A minibinder against a DUF1033 protein from Priestia koreensis

The starting design was a helical minibinder of 70 residues, sitting with its first two helices against a DUF1033 domain-containing protein from Priestia koreensis. Nothing was measured in a lab: every structure and outcome was computed by a model.

The target sequence: MEKGWTIYVAKEDCEPWYFLSDWQDQITSELSFDEKEAALARYVELVNEYKAQYPESKHKNYSLYSFWNKDEEVYCEACEDYLQVFHSIRLQHDGELYDVQGDDQALQYIMQSVKN

The starting binder: MDILEELIRIAEQGKKEGFSKRRTKKVLKREFRKYIRRNNPDPEVVKILIKLFDALVDFLIEIYFDDEDN

Predicted structure:
Amino acid sequence: MEKGWTIYVAKEDCEPWYFLSDWQDQITSELSFDEKEAALARYVELVNEYKAQYPESKHKNYSLYSFWNKDEEVYCEACEDYLQVFHSIRLQHDGELYDVQGDDQALQYIMQSVKN
Amino acid sequence: MDILEELIRIAEQGKKEGFSKRRTKKVLKREFRKYIRRNNPDPEVVKILIKLFDALVDFLIEIYFDDEDN
């Protein structure tokens, strides 16, 4: 059981907000923090780094970002086809996506600190 | 995992998110093809099931995306 603050970075072959059954197998990096402020600072830094690297991005409720370049695809053997790669960054607290919308301080911090 | 419930959830979310029929169909195919191959070792059974589920996916796309027209 995961406790505390966690940032997951994943290289997924579908949009991350589907939460497909195997999404966790696609995690490339996991960062853990005891303190909210440290987690938020690192999260914004990563989101900004990815915004600078990828031409397309979208977020859901500020705690889940997706980044992609339409030219980046991966072959899915089961599909016998290529799928669009989506890079995702997820902010979680105690094993769940953090409810940024319910935390005015975190919301203002992310909105003010994330570029574009 | 109930694969039918999962495919329905994906179709609904693809519509909700405003994704194209084509993109949503790819996600649906990814899910059912992985599920079928994981659960069936016989390649001939896999071929049959893929054809059946391809038809099912087309039906789900028609239900969720065509009832709005335009």
């Amino acid at each position: 059981m995961e406790k505390g603050w966690t940032i997951y970075v994943a290289k997924e072959d579908c949009e991350p907000w589907y939460f497909l059954s195997d999404w966790q197998d696609q995690i490339t990096s996991e960062l853990s923090f005891d303190e909210k402020e440290a987690a938020l600072a690192r999260y914004v830094e990563l989101v900004n780094e990815y915004k600078a690297q990828y031409p397309e991005s979208k977020h859901k409720n500020y705690s889940l970002y997706s980044f992609w370049n339409k030219d980046e695809e991966v072959y899915c053997e089961a599909c016998e086809d290529y799928l669009q790669v989506f890079h995702s960054i997820r902010l979680q607290h105690d094993g769940e996506l953090y409810d940024v919308q319910g935390d005015d301080q975190a919301l203002q911090y992310i909105m003010q600190s994330v570029k574009n | 995992m109930d694969i039918l419930e999962e495919l329905i959830r994906i179709a609904e979310q693809g519509k909700k998110e405003g994704f194209s029929k084509r993109r949503t169909k790819k996600v649906l195919k990814r899910e059912f093809r992985k599920y079928i191959r994981r659960n069936n070792p016989d390649p001939e059974v896999v071929k049959i099931l893929i054809k059946l589920f391809d038809a099912l996916v087309d039906f789900l796309i028609e239900i969720y995306f065509d009832d709005e027209d335009n």

The binder's Ile10, Gln13, Phe19 and Val27 gathered around a largely hydrophobic patch made by the target's Trp17, Tyr18 and Leu20. Charges paired up around it. The binder's Glu17 met the target's Lys60, while lysines and arginines along the second helix faced acidic target residues, including Asp13, Asp22 and Asp81. This design was the first lead, and each round made changes to the current lead.

Round one made Met1Asn/Ile10Leu/Lys34Arg, and by the model the variant was about as likely to bind as the start. Leu10 rested on the target's Tyr18 and Leu20 just as isoleucine had, and Arg34 kept the salt bridges to the target's Asp13 and Asp22. Position 1 contributed little either way. The chemistry had hardly moved, and the starting design stayed.

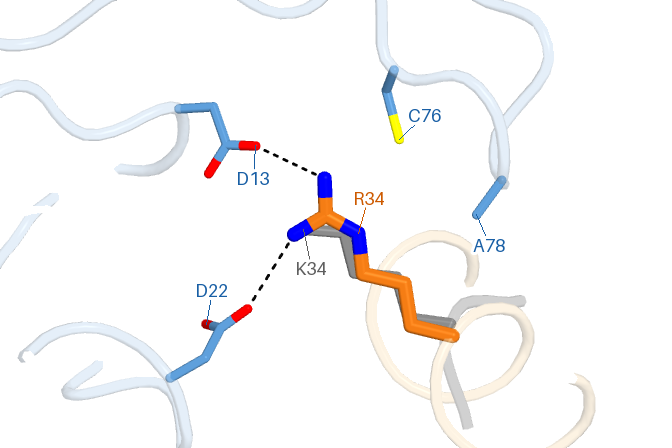
Lys34Arg is shown with the old side chain in gray, the new one in orange, and the target's Asp13, Asp22, Cys76 and Ala78 in blue. Dashes in these pictures mark polar contacts in a single prediction; the text counts only contacts that most of the models share.

Round two, Ile10Tyr/Thr24Met, left the design less likely to bind, by the model, and was dropped. Ile10 had lain against the target's Tyr18 and Leu20, and Thr24 had grazed that same tyrosine. Larger side chains may have crowded the patch, but the variant could not be placed reliably enough to tell.

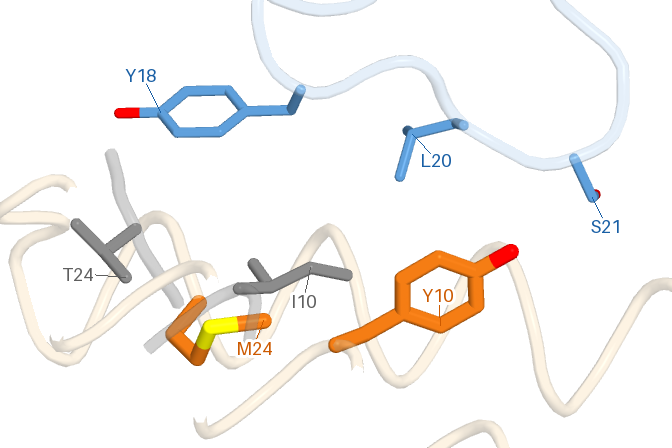
Ile10Tyr and Thr24Met appear with the target's Tyr18, Leu20 and Ser21.

With Glu6Ile/Ile10Phe/Arg23Phe in round three, predicted binding became far less likely. Glu6 had been peripheral, but Arg23 had paired with the target's Glu15 and touched its Phe86. Again the pose was uncertain. Both variants with a ring at position 10 had now been rejected, suggesting limited room there, although neither tested the ring alone.

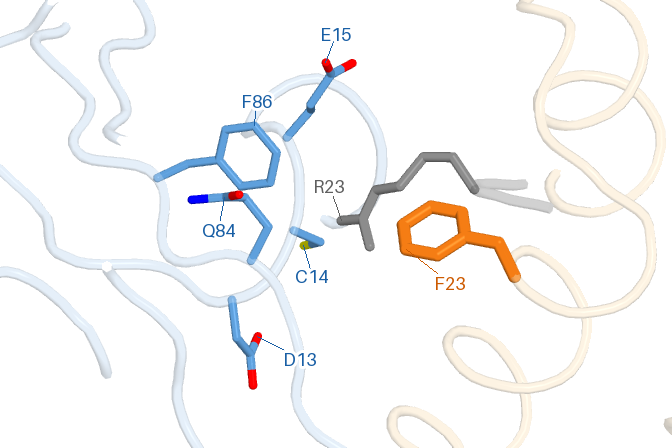
Arg23Phe is shown near the target's Glu15, Gln84 and Phe86.

Round four brought Arg23Glu/Lys29His/Lys34Arg, which the model found more likely to bind. His29 brushed the target's Ala78 and Cys79, where lysine had made no lasting contact, and Arg34 held on to the target's Asp22. Nearby, the binder's Thr24 began hydrogen bonding to the target's Tyr18. Oddly, Glu23 traded a salt bridge with the target's Glu15 for an encounter between like charges. Perhaps the gains outweighed that cost, but no single change could take the credit. All three entered the current lead.

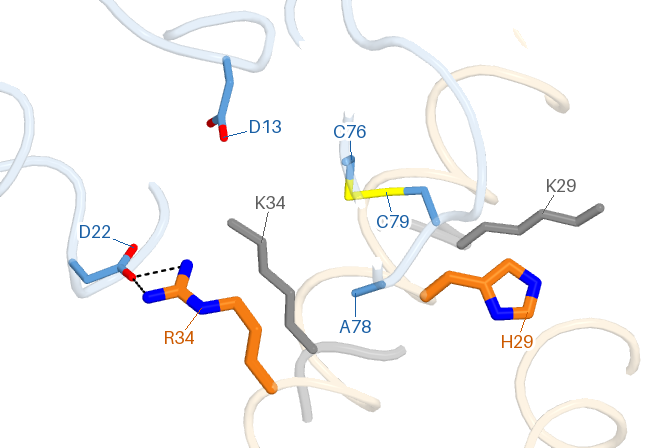
Lys34Arg and Lys29His appear with the target's Asp13, Asp22, Ala78 and Cys79.

In round five, Arg33Met/Asn40Phe made binding more likely, by the model, and both changes were carried forward. Met33 leaned on the target's Ala78 as arginine had, Phe40 made no lasting contact, and the binder's Arg30 regained its touch on the target's Leu20. A nonpolar side chain is a reasonable neighbor for alanine, but the contacts did not clearly explain the gain.

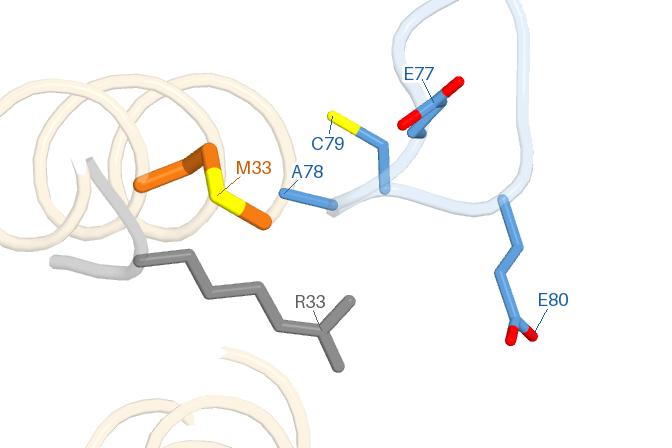
Arg33Met is shown beside the target's Glu77, Ala78, Cys79 and Glu80.

Round six tested Gln13Leu, and the model judged it far less likely to bind than the current lead. Leucine still touched the target's Tyr18, but it had no amide to repeat glutamine's hydrogen bond to the backbone of the target's Trp17. The binder's Thr24 lost its hydrogen bonds too. Even beside aromatic rings, this position apparently needed its polar group.

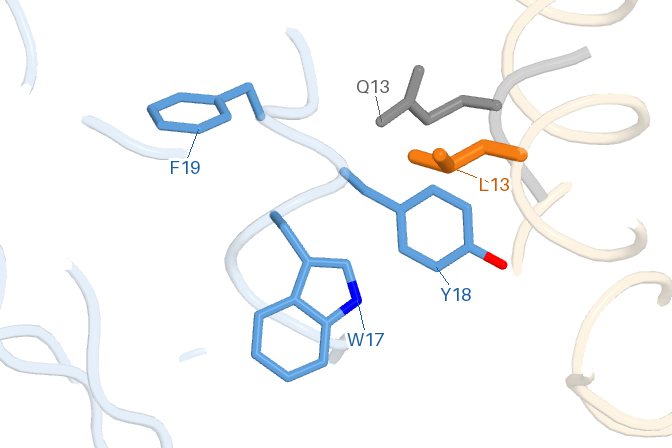
Gln13Leu appears with the target's Trp17, Tyr18 and Phe19.

Val27Thr, in round seven, was far less likely to bind, by the model. Valine had reached from the second helix to the target's Tyr18 and Leu20, whereas threonine kept only the tyrosine, and several other contacts slipped. The two side chains are nearly the same shape, so the probable cost was putting a hydroxyl where the hydrophobic patch had met a methyl.

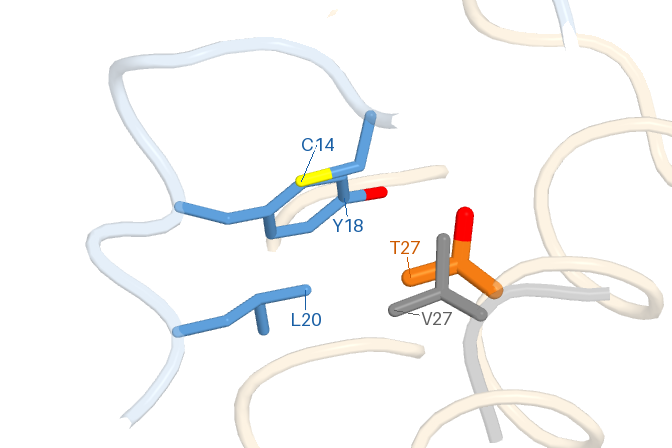
Val27Thr is shown with the target's Cys14, Tyr18 and Leu20.

Round eight combined Gln13Glu/Lys26Trp/His29Val, and the predicted likelihood of binding fell steeply. No dependable pose emerged. In the current lead, Lys26 had stretched along the target's Cys79 and Leu83, pairing with its Asp81 and hydrogen bonding to the backbone of its Tyr82. Tryptophan could not supply that charge, nor glutamate the hydrogen bond donor of Gln13. Either loss could have mattered, as could shortening His29.

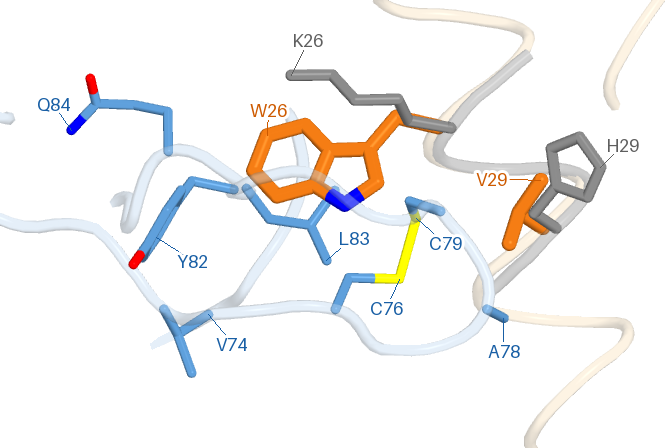
Lys26Trp and His29Val, with the variant laid onto the earlier design's pose, appear near the target's Ala78, Cys79, Tyr82 and Leu83.

For Phe19Ile/Arg22His in round nine, the model called binding far less likely. The binder's Phe19, in the loop between the first two helices, had touched the target's Glu15, Trp17 and Tyr18, and isoleucine lost the tryptophan. His22 offered the target's Asp81 a hydrogen bond in place of a salt bridge. Ring contact and charge pairing went together, so their effects could not be separated.

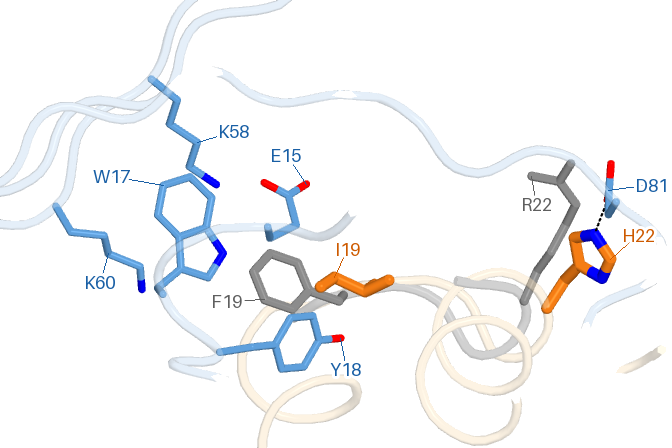
Phe19Ile and Arg22His are shown with the target's Glu15, Trp17, Tyr18 and Asp81.

Round ten made Met33Val, giving a design less likely to bind, by the model. Valine still reached the target's Ala78, but the binder's His29, a turn away, let go of the target's Ala78 and Cys79. A short, branched side chain, less at home in a helix, may have supported this edge less well. Methionine stayed.

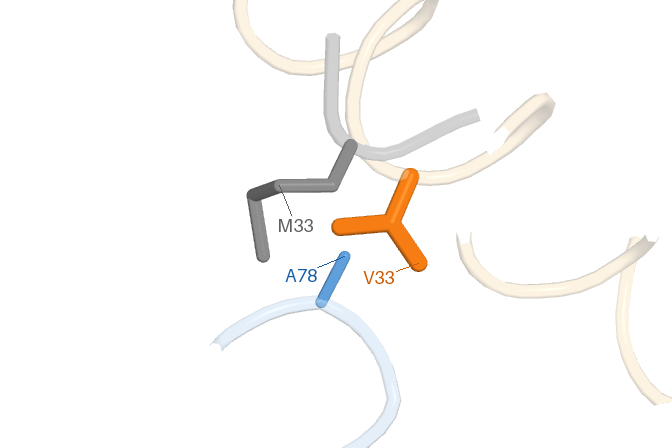
Met33Val appears beside the target's Ala78.

Glu17Arg followed in round eleven and was predicted to be far less likely to bind. Arginine still lay against the target's Trp17, but it set a positive charge next to the target's Lys60, where glutamate had formed a salt bridge. The binder's Gln13 also lost its hydrogen bond. Since the change came alone, turning attraction into repulsion was the natural explanation.

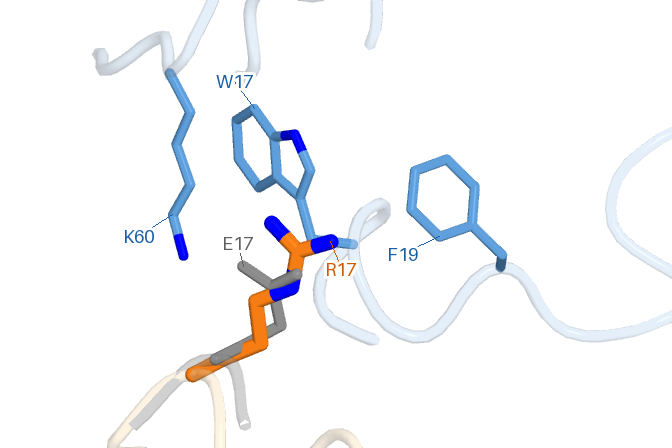
Glu17Arg is shown with the target's Trp17, Phe19 and Lys60.

Round twelve tried Glu6Ser/Gln13His/Arg34Tyr, and by the model binding was far less likely. Position 6 remained marginal. His13 touched the target's Trp17 and Tyr18 without making the backbone hydrogen bond, while Tyr34 rested on the target's Ser21 and Asp22 without arginine's hydrogen bond or salt bridge. Simple contact seemed a poor substitute for those polar interactions, though the share of each was unknown.

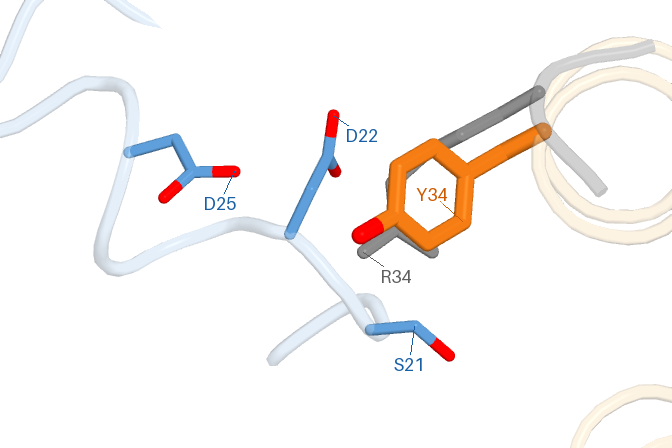
Arg34Tyr appears with the target's Ser21, Asp22 and Asp25.

In round thirteen, Arg34Lys left the modelled likelihood of binding about where it was. Lysine gave up the hydrogen bond to the target's Ser21 but preserved the salt bridge with its Asp22, suggesting that the charge mattered more than which residue carried it. The current lead kept arginine.

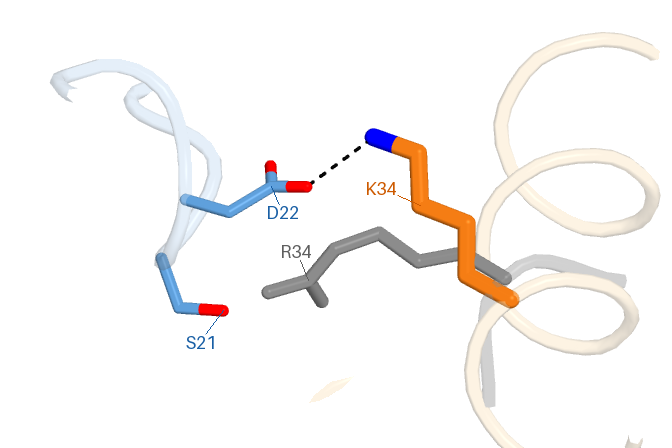
Arg34Lys is shown beside the target's Ser21 and Asp22.

Round fourteen introduced Glu31Tyr, and the design was more likely to bind, by the model. Glutamate had hydrogen bonded to the target's Ser21 while holding a negative charge near its Asp22. Tyrosine kept a hydrogen bond to that serine and laid its ring against the target's Leu20 and Asp22. The binder's Glu6, Thr24 and Val27 picked up contacts as well. Relief of repulsion and added packing plausibly both helped, and this became the current lead.

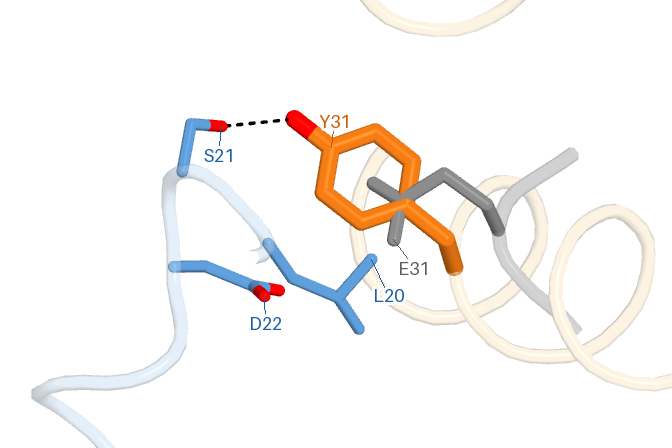
Glu31Tyr appears with the target's Leu20, Ser21 and Asp22.

Gly14Leu/Arg34Tyr, in round fifteen, made predicted binding far less likely. Leu14 pressed on the target's Tyr18, which glycine had only skimmed. Tyr34 lost the salt bridges to the target's Asp13 and Asp22 and met its Glu12, Cys14 and Leu20 instead. The whole binder shifted, and its Arg9 and Gln13 lost hydrogen bonds to the target's backbone. Added bulk, lost charge or both may have displaced it.

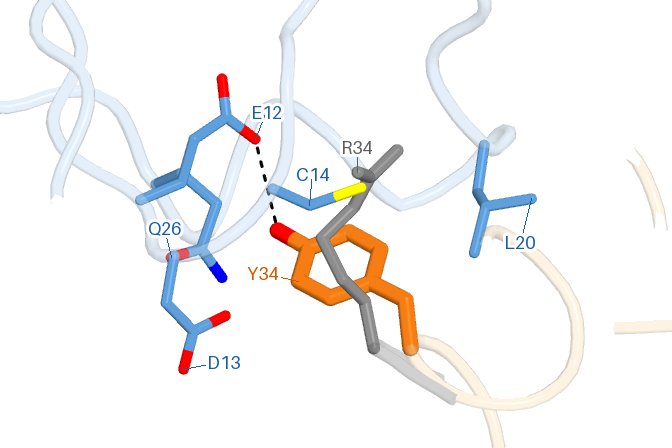
Arg34Tyr, with the old binder laid onto the new pose, is shown near the target's Glu12, Asp13, Cys14 and Leu20.

Round sixteen paired Glu17Lys/Lys26Ala, which the model considered far less likely to bind. The variant's placement was too uncertain to read. The changes had removed the salt bridge partners of the target's Lys60 and Asp81, along with the long side chain that lay on its Cys79 and Leu83, so both helices had probably lost an anchor.

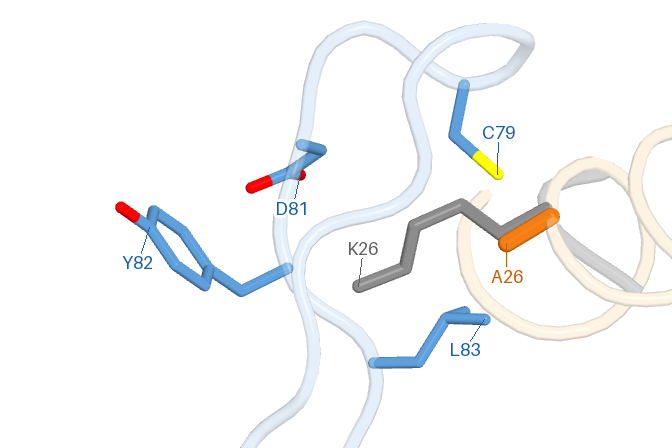
Lys26Ala, with the variant laid onto the earlier design's pose, appears with the target's Cys79, Asp81, Tyr82 and Leu83.

Round seventeen made Val45Ile/Phe53Leu/Asp67Gly, and by the model binding was about as likely as before. These positions, in the third helix and the tail beyond it, had no lasting contact with the target before or after. The changes were not kept.

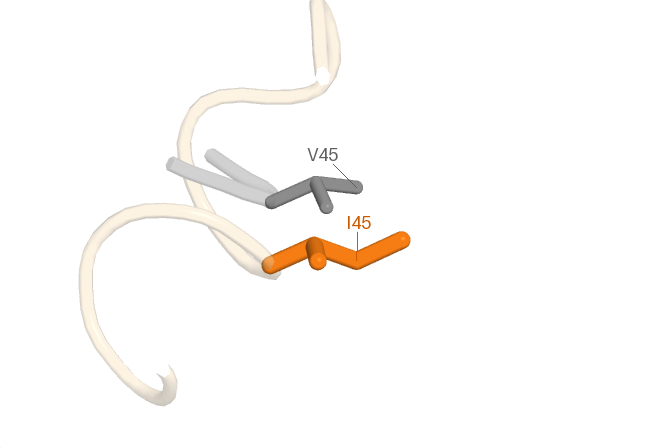
Val45Ile is shown with no target residue close enough to be drawn.

The best design overall was therefore the one from round fourteen, carrying Arg23Glu/Lys29His/Glu31Tyr/Arg33Met/Lys34Arg/Asn40Phe. By the model it was far more likely to bind than the start, and its interface was predicted with confidence.

Its sequence: MDILEELIRIAEQGKKEGFSKRETKKVLHRYFMRYIRRNFPDPEVVKILIKLFDALVDFLIEIYFDDEDN

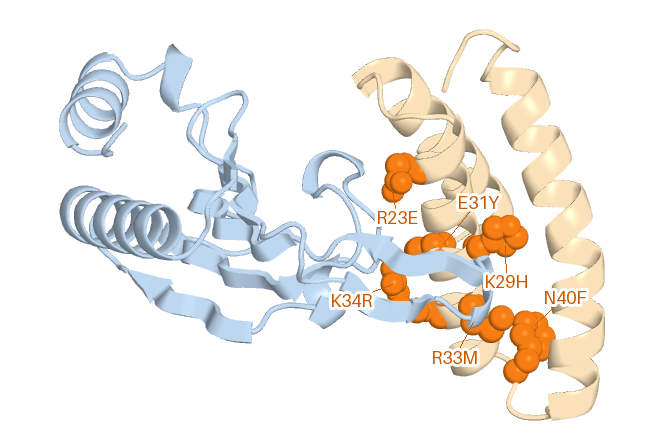
The whole final complex is shown with the target in pale blue, the binder in pale orange, and the side chains that differ from the start as orange spheres.

What the predictions favored, first, was a close fit around the target's Trp17, Tyr18 and Leu20. On the binder, that meant nonpolar valine at 27, glutamine at 13 to reach the target's backbone, and tyrosine at 31 to combine packing with a hydrogen bond. Grouped changes pointed more tentatively to isoleucine or leucine at 10, phenylalanine at 19, and small residues at 14 and 24.

Around that patch, they favored matched charges: an acid at binder position 17 for the target's Lys60, arginine or lysine at 34 for its Asp13 and Asp22, and probably the binder's Arg22 and Lys26 for the target's Asp81. Methionine at 33 suited the edge by the target's Ala78 better than valine. The clearest things to avoid in the binder were a positive charge at 17, a hydroxyl at 27 and loss of the hydrogen bond at 13. Aromatic rings at 10, 26 and 34 also fared poorly in the predictions, though always in the company of other changes.